How does a nanobody grip a surface where greasy side chains lie among acidic ones? It has to cover the nonpolar groups without leaving charges stranded, away from water or a partner. That is the problem posed by this largely helical site on a DUF982 domain-containing protein from Rhizobiaceae.

Target sequence: MQNVPWQRPVATSVTAVSNAFEALDLLDHHWPNIKGPRFVKARYACLAALDGRESAEVARETFKDAVAEAQLN

Starting nanobody: QLQLVESGGGLVQAGGSLRLSCTASGSTNAMGWFRQGPGKEREFVAYINRSGDSTYYADSVKGRFTISRDNAKNTLYLQMNSLKSEDTAVYYCAAALGSDGIAESVWGKGTRVTVSS

Backbone model:
Amino acid sequence: MQNVPWQRPVATSVTAVSNAFEALDLLDHHWPNIKGPRFVKARYACLAALDGRESAEVARETFKDAVAEAQLN
Amino acid sequence: QLQLVESGGGLVQAGGSLRLSCTASGSTNAMGWFRQGPGKEREFVAYINRSGDSTYYADSVKGRFTISRDNAKNTLYLQMNSLKSEDTAVYYCAAALGSDGIAESVWGKGTRVTVSS
Repeated sequence: MQNVPWQRPVATSVTAVSNAFEALDLLDHHWPNIKGPRFVKARYACLAALDGRESAEVARETFKDAVAEAQLN
Repeated sequence: QLQLVESGGGLVQAGGSLRLSCTASGSTNAMGWFRQGPGKEREFVAYINRSGDSTYYADSVKGRFTISRDNAKNTLYLQMNSLKSEDTAVYYCAAALGSDGIAESVWGKGTRVTVSS
């Protein structure tokens, strides 16, 4: 199943995020204007996870890293 | 609670075209289409951001399907061209909510597409 729920949601200052689709929404609509390399990696990994080309756990971990980079944790 | 209603499914011959619609009961952020074929797991089809200027497609539909949206009507579309029997599935609309402080996703009931040869 694509868009697999993450076993451990990622907490952010905005909300808790439980899957790649929700993560993409935050990346596209609730991110600071200046975006670092971990934002780019997370967006790519979440899109790939939706398409089944990447694991949900890799998408979660890259998103968690992007949240820390953006100081949204 | 946000409601999503898909429509436009039906029976179509291979090589044909069909356009699906999904009407949301309120504003949404990102939207997408997923599908579940007979005996298969649900799979991703297409994604579109809130403004509609960024889209992404599963490799299996790239070049044949087009996702779009009309935010004034709260409606998401999927134009499906060059349909194949492998596209036979129930198609589900998904949306992320647009409220600050809540990341939530909702799903429609689905609309059935059958592609005959």

Nothing here is measured in the laboratory; both the structures and the effects on binding are computed. Residues are numbered sequentially along each chain, not by an antibody scheme. Each variant is built from the incumbent, the best design so far, and compared with it.

What does A94F, an added ring at the base of the binder's CDR3 loop, do?

Result: It ranks worse. Binder Ala94 rests against target Phe21, and with phenylalanine there, no reliable complex is predicted. The space beside the target's ring probably fits a methyl group but not a second ring.

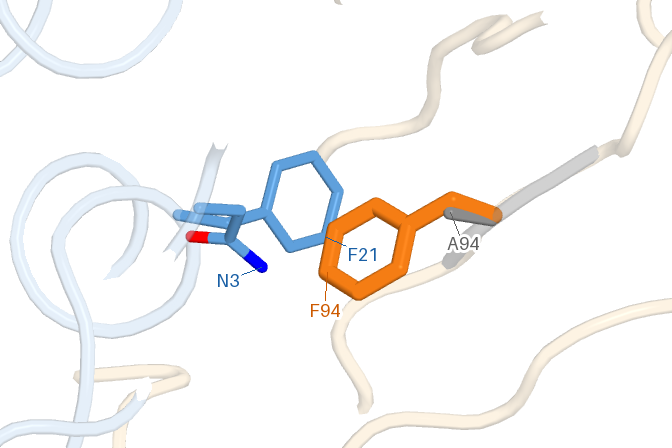
A94F overlaid on the incumbent's pose, with the old side chain gray, the new one orange, and target Asn3 and Phe21 blue. Throughout, dashed lines are the polar contacts of just the one model drawn; the text goes by what most predictions agree on, which may be fewer bonds.

How does S54A, which removes a hydroxyl from CDR2, fare?

Result: The ranking is essentially unchanged, so the incumbent stays. Binder Ser54 hydrogen-bonds to target Arg43, which alanine only grazes, while elsewhere binder Phe34 gains contact with target Phe21. That hydrogen bond appears dispensable.

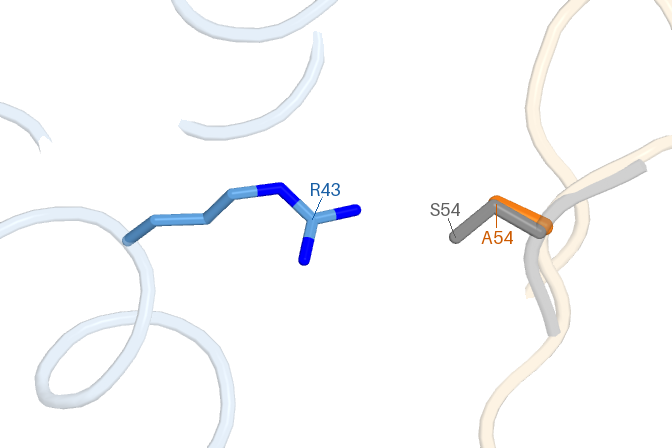
S54A beside target Arg43.

What follows from Y47K, a flexible positive side chain just before CDR2?

Result: The swap is a predicted loss. Binder Tyr47 lays its ring against target Phe21 and Leu24 and hydrogen-bonds to Asp28. The lysine variant cannot be placed with confidence, suggesting that a charge complementary to Asp28 does not replace what tyrosine supplies.

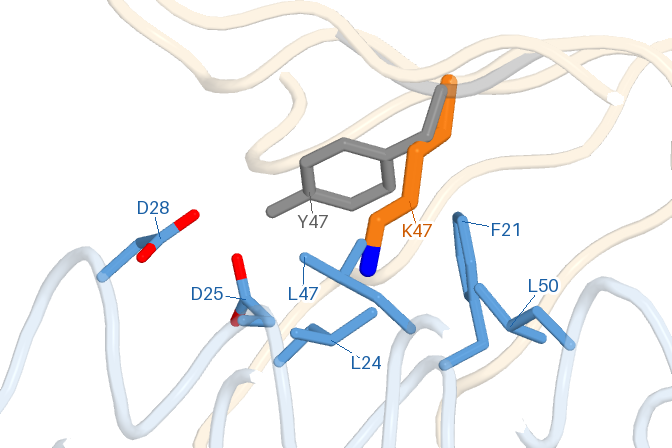
Y47K overlaid on the incumbent's pose, near target Phe21, Leu24 and Asp28.

And R50A, which trims a long, charged side chain from CDR2?

Result: It is computed to be neutral and is not kept. Like binder Arg50, alanine touches target His29 and makes a backbone hydrogen bond to it, so the arginine's charged tip seems to add little.

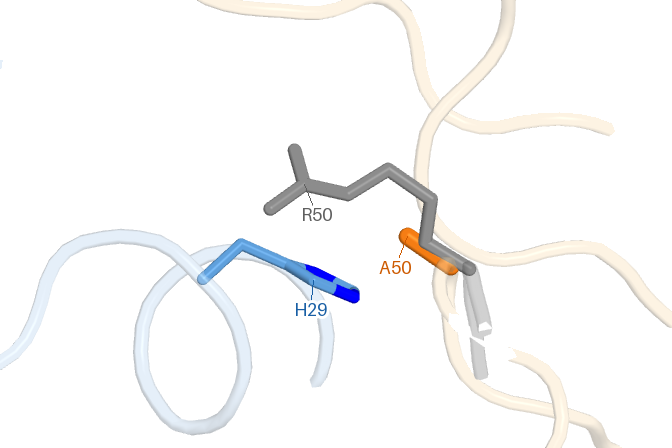
R50A beside target His29.

How does the smaller, more polar ring of Y47H compare?

Result: This variant ranks worse and has no dependable binding mode. Histidine may be too small to cover target Phe21 and Leu24 while also reaching Asp28, as tyrosine does.

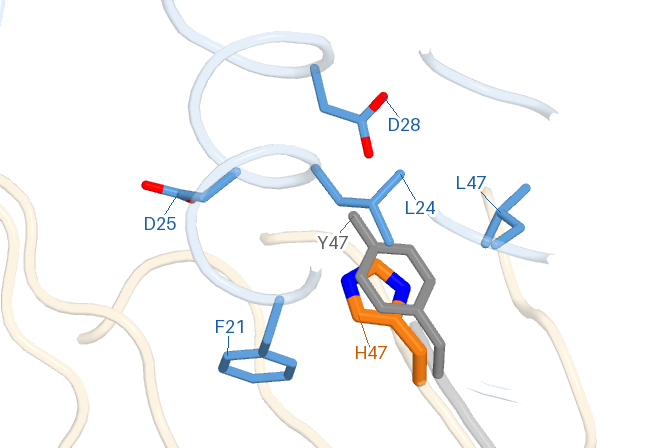
Y47H with target Phe21, Leu24 and Asp28.

What happens when Y47G removes that side chain altogether?

Result: The swap is computed to be unfavorable, and the binder's placement is again uncertain. Glycine offers neither ring nor hydroxyl. Together, the swaps here suggest that tyrosine suits the boundary between the target's nonpolar patch and its Asp28 because it serves both.

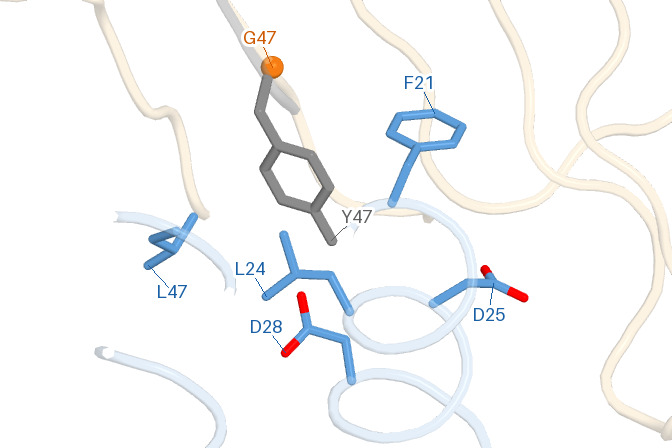
Y47G overlaid on the incumbent's pose, near target Phe21, Leu24 and Asp28.

What does a negative charge in CDR2, from S54D, bring?

Result: The variant ranks level with the incumbent, which stays. Binder Asp54 forms a salt bridge with target Arg43 in place of serine's hydrogen bond, but it also approaches the like charge of target Asp28, and binder Arg50 loses its backbone hydrogen bond to target His29. These effects plausibly cancel.

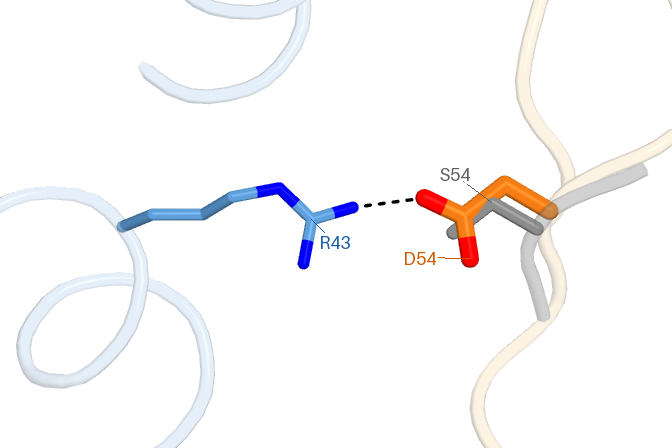
S54D beside target Arg43.

How does CDR1 respond to the larger side chain of A30Y?

Result: The swap is predicted to destabilize the complex. Binder Ala30 nestles against target Asp25 and makes a backbone hydrogen bond to it. Tyrosine yields no trustworthy pose, probably because so close an approach leaves no room for a ring.

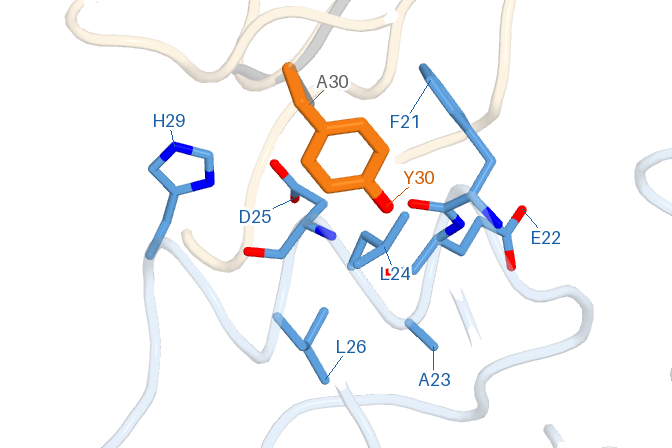
A30Y overlaid on the incumbent's pose, near target Phe21, Asp25 and His29.

What about E104I, which trades an acid for a branched hydrocarbon in CDR3?

Result: This is a large predicted gain, and the variant becomes the incumbent. Binder Glu104 only brushes target Glu22, and isoleucine has no lasting contact with the target, so the benefit may come from removing a negative charge near an acidic helix or from reshaping the loop. Elsewhere, binder Phe34 meets target Phe21, and binder Asp59 forms a salt bridge with target Arg53. Binder Asn29 loses its hydrogen bond to target Asp25, and binder Ser105 its backbone bond to target Glu22.

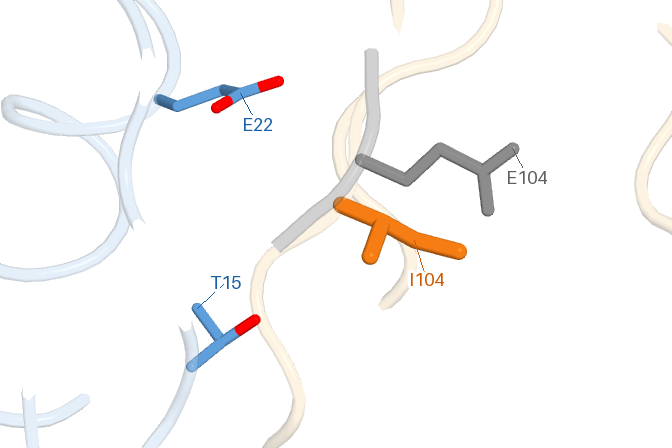
E104I with target Thr15 and Glu22.

What comes of L97G, which strips a side chain from CDR3?

Result: It ranks far better and is carried forward with E104I. Binder Leu97 has no consistent target partner, and glycine only skims target Asp25, so direct contacts explain little. Glycine may let the loop settle differently: binder Ala96 gains packing against target Phe21, and binder Ser105 recovers its backbone hydrogen bond to target Glu22.

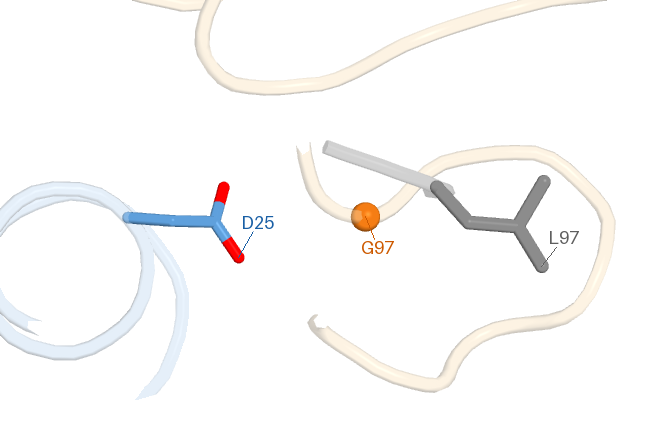
L97G beside target Asp25.

How does N49Y, an aromatic side chain in CDR2, perform?

Result: The predicted loss is large. Binder Asn49 lightly touches target Asp28 and His29, whereas tyrosine presses on Asp28 and hydrogen-bonds to target Arg43. Meanwhile, binder Ala30 loses its packing with target Phe21, binder Ser54 its bond to Arg43, and binder Asp59 its backbone bond to target Asp51. Such scattered losses suggest that the ring nudges the whole binder out of position.

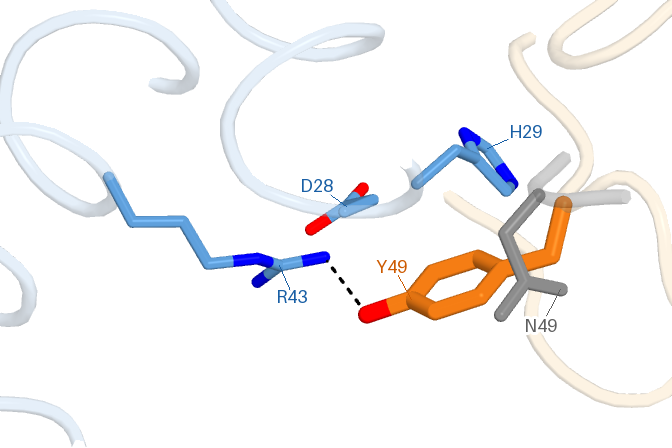
N49Y with target Asp28, His29 and Arg43.

What does A103G, the removal of a methyl group from CDR3, change?

Result: It is predicted to stabilize the complex and joins E104I/L97G in the incumbent. By this stage binder Ala103 makes only glancing contact with target Thr15, Glu22, Asp25 and Leu26. Glycine forms a backbone hydrogen bond to Asp25, while binder Ala30 loses its own, and binder Ile102 comes to rest on target Leu26. The loop can probably lie closer to the helix.

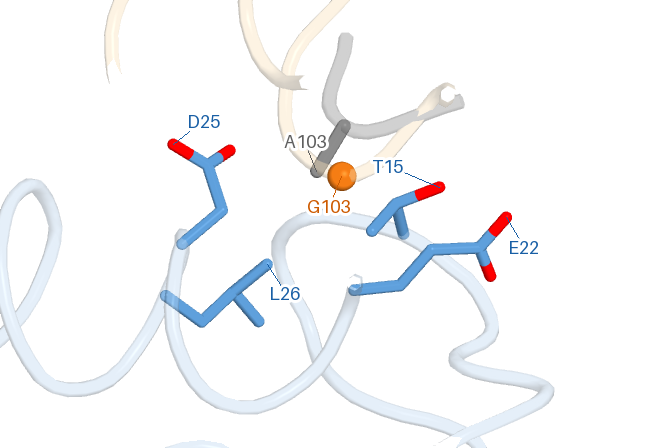
A103G with target Thr15, Glu22, Asp25 and Leu26.

How does N49Y behave in this new background?

Result: Again it ranks far worse. Binder Asn49 now sits against target Asp28; tyrosine keeps that contact and adds packing and a hydrogen bond with target Arg43. Binder Ala30 regains its backbone bond to target Asp25, but binder Ser54 and Asp59 lose the same bonds as before. New local contacts need not improve the overall fit.

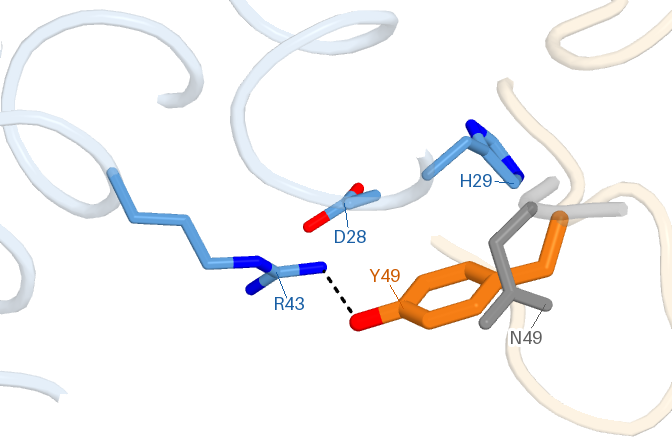
N49Y in the updated incumbent, with target Asp28, His29 and Arg43.

What is the effect of S105D, near the end of CDR3?

Result: It is computed to be strongly unfavorable. Binder Ser105 lies against target Phe21 and Glu22 and hydrogen-bonds to the latter. Aspartate keeps the packing but loses the bond and sets one carboxylate beside another, making repulsion the likely cause.

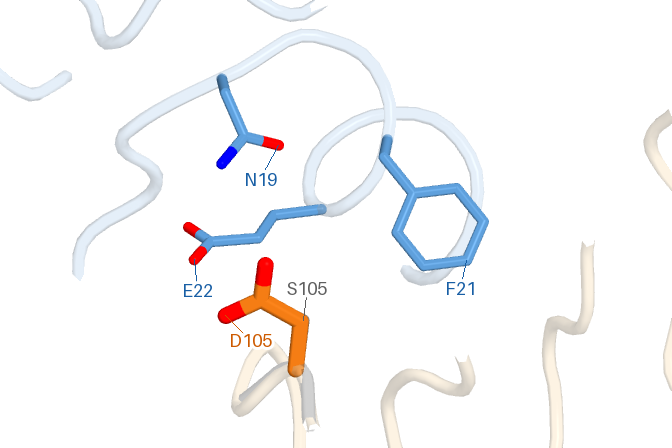
S105D with target Asn19, Phe21 and Glu22.

Does side-chain branching matter in I104L?

Result: The prediction hardly moves, and isoleucine stays. Binder Ile104 now grazes target Thr15, while leucine grazes target Glu22. The tie fits the idea that losing the glutamate matters more than the exact shape of its replacement.

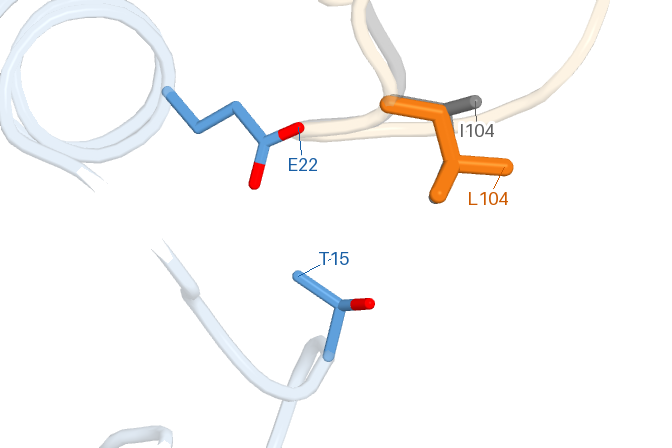
I104L with target Thr15 and Glu22.

What does A96Y, a phenol ring early in CDR3, do?

Result: The variant ranks far worse. Binder Ala96 fits against target Phe21 and Asp25, and tyrosine leaves no convincing bound arrangement. As at binder positions 30 and 94, crowding is the probable reason.

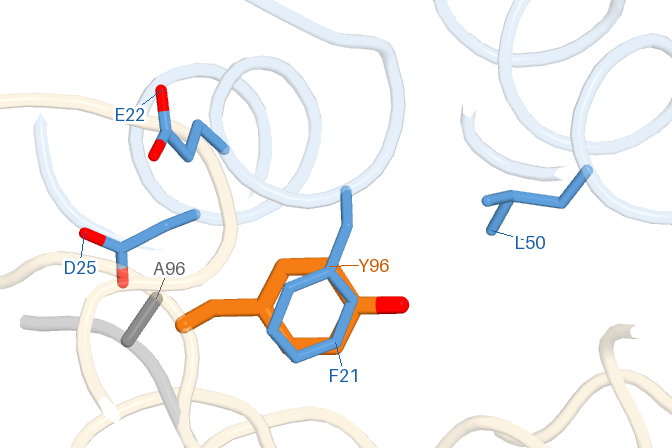
A96Y overlaid on the incumbent's pose, near target Phe21, Glu22 and Asp25.

The best design overall is L97G/A103G/E104I, which ranks far better than the start and has a confidently predicted interface.

Final nanobody: QLQLVESGGGLVQAGGSLRLSCTASGSTNAMGWFRQGPGKEREFVAYINRSGDSTYYADSVKGRFTISRDNAKNTLYLQMNSLKSEDTAVYYCAAAGGSDGIGISVWGKGTRVTVSS

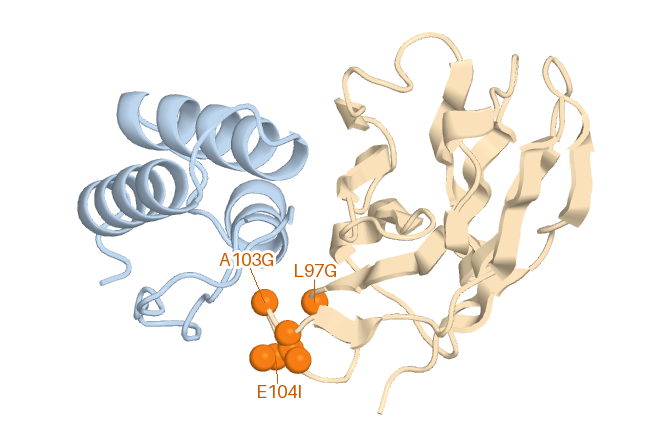
The final complex, with the target pale blue, the binder pale orange, and the L97G/A103G/E104I swaps as orange spheres.

The predictions favor a binder that fits closely around target Phe21 and its helix. Binder Tyr47 supplies a ring for target Phe21 and Leu24 and a hydroxyl for Asp28, and it outranks lysine, histidine and glycine. Binder Phe34, Phe44 and Tyr56 extend the modelled packing to target Leu50 and Leu47, although no variant tests them. Binder positions 30, 94 and 96 favor alanine over the aromatic residues tried, and position 49 favors asparagine over tyrosine, while positions 50 and 54 tolerate the swaps made there.

In CDR3, the predictions favor glycine at 97 and 103, an uncharged isoleucine or leucine at 104, and serine at 105 as a hydrogen-bond donor. They disfavor bulky rings where the binder already lies close to the helix, and acidic side chains near target Glu22.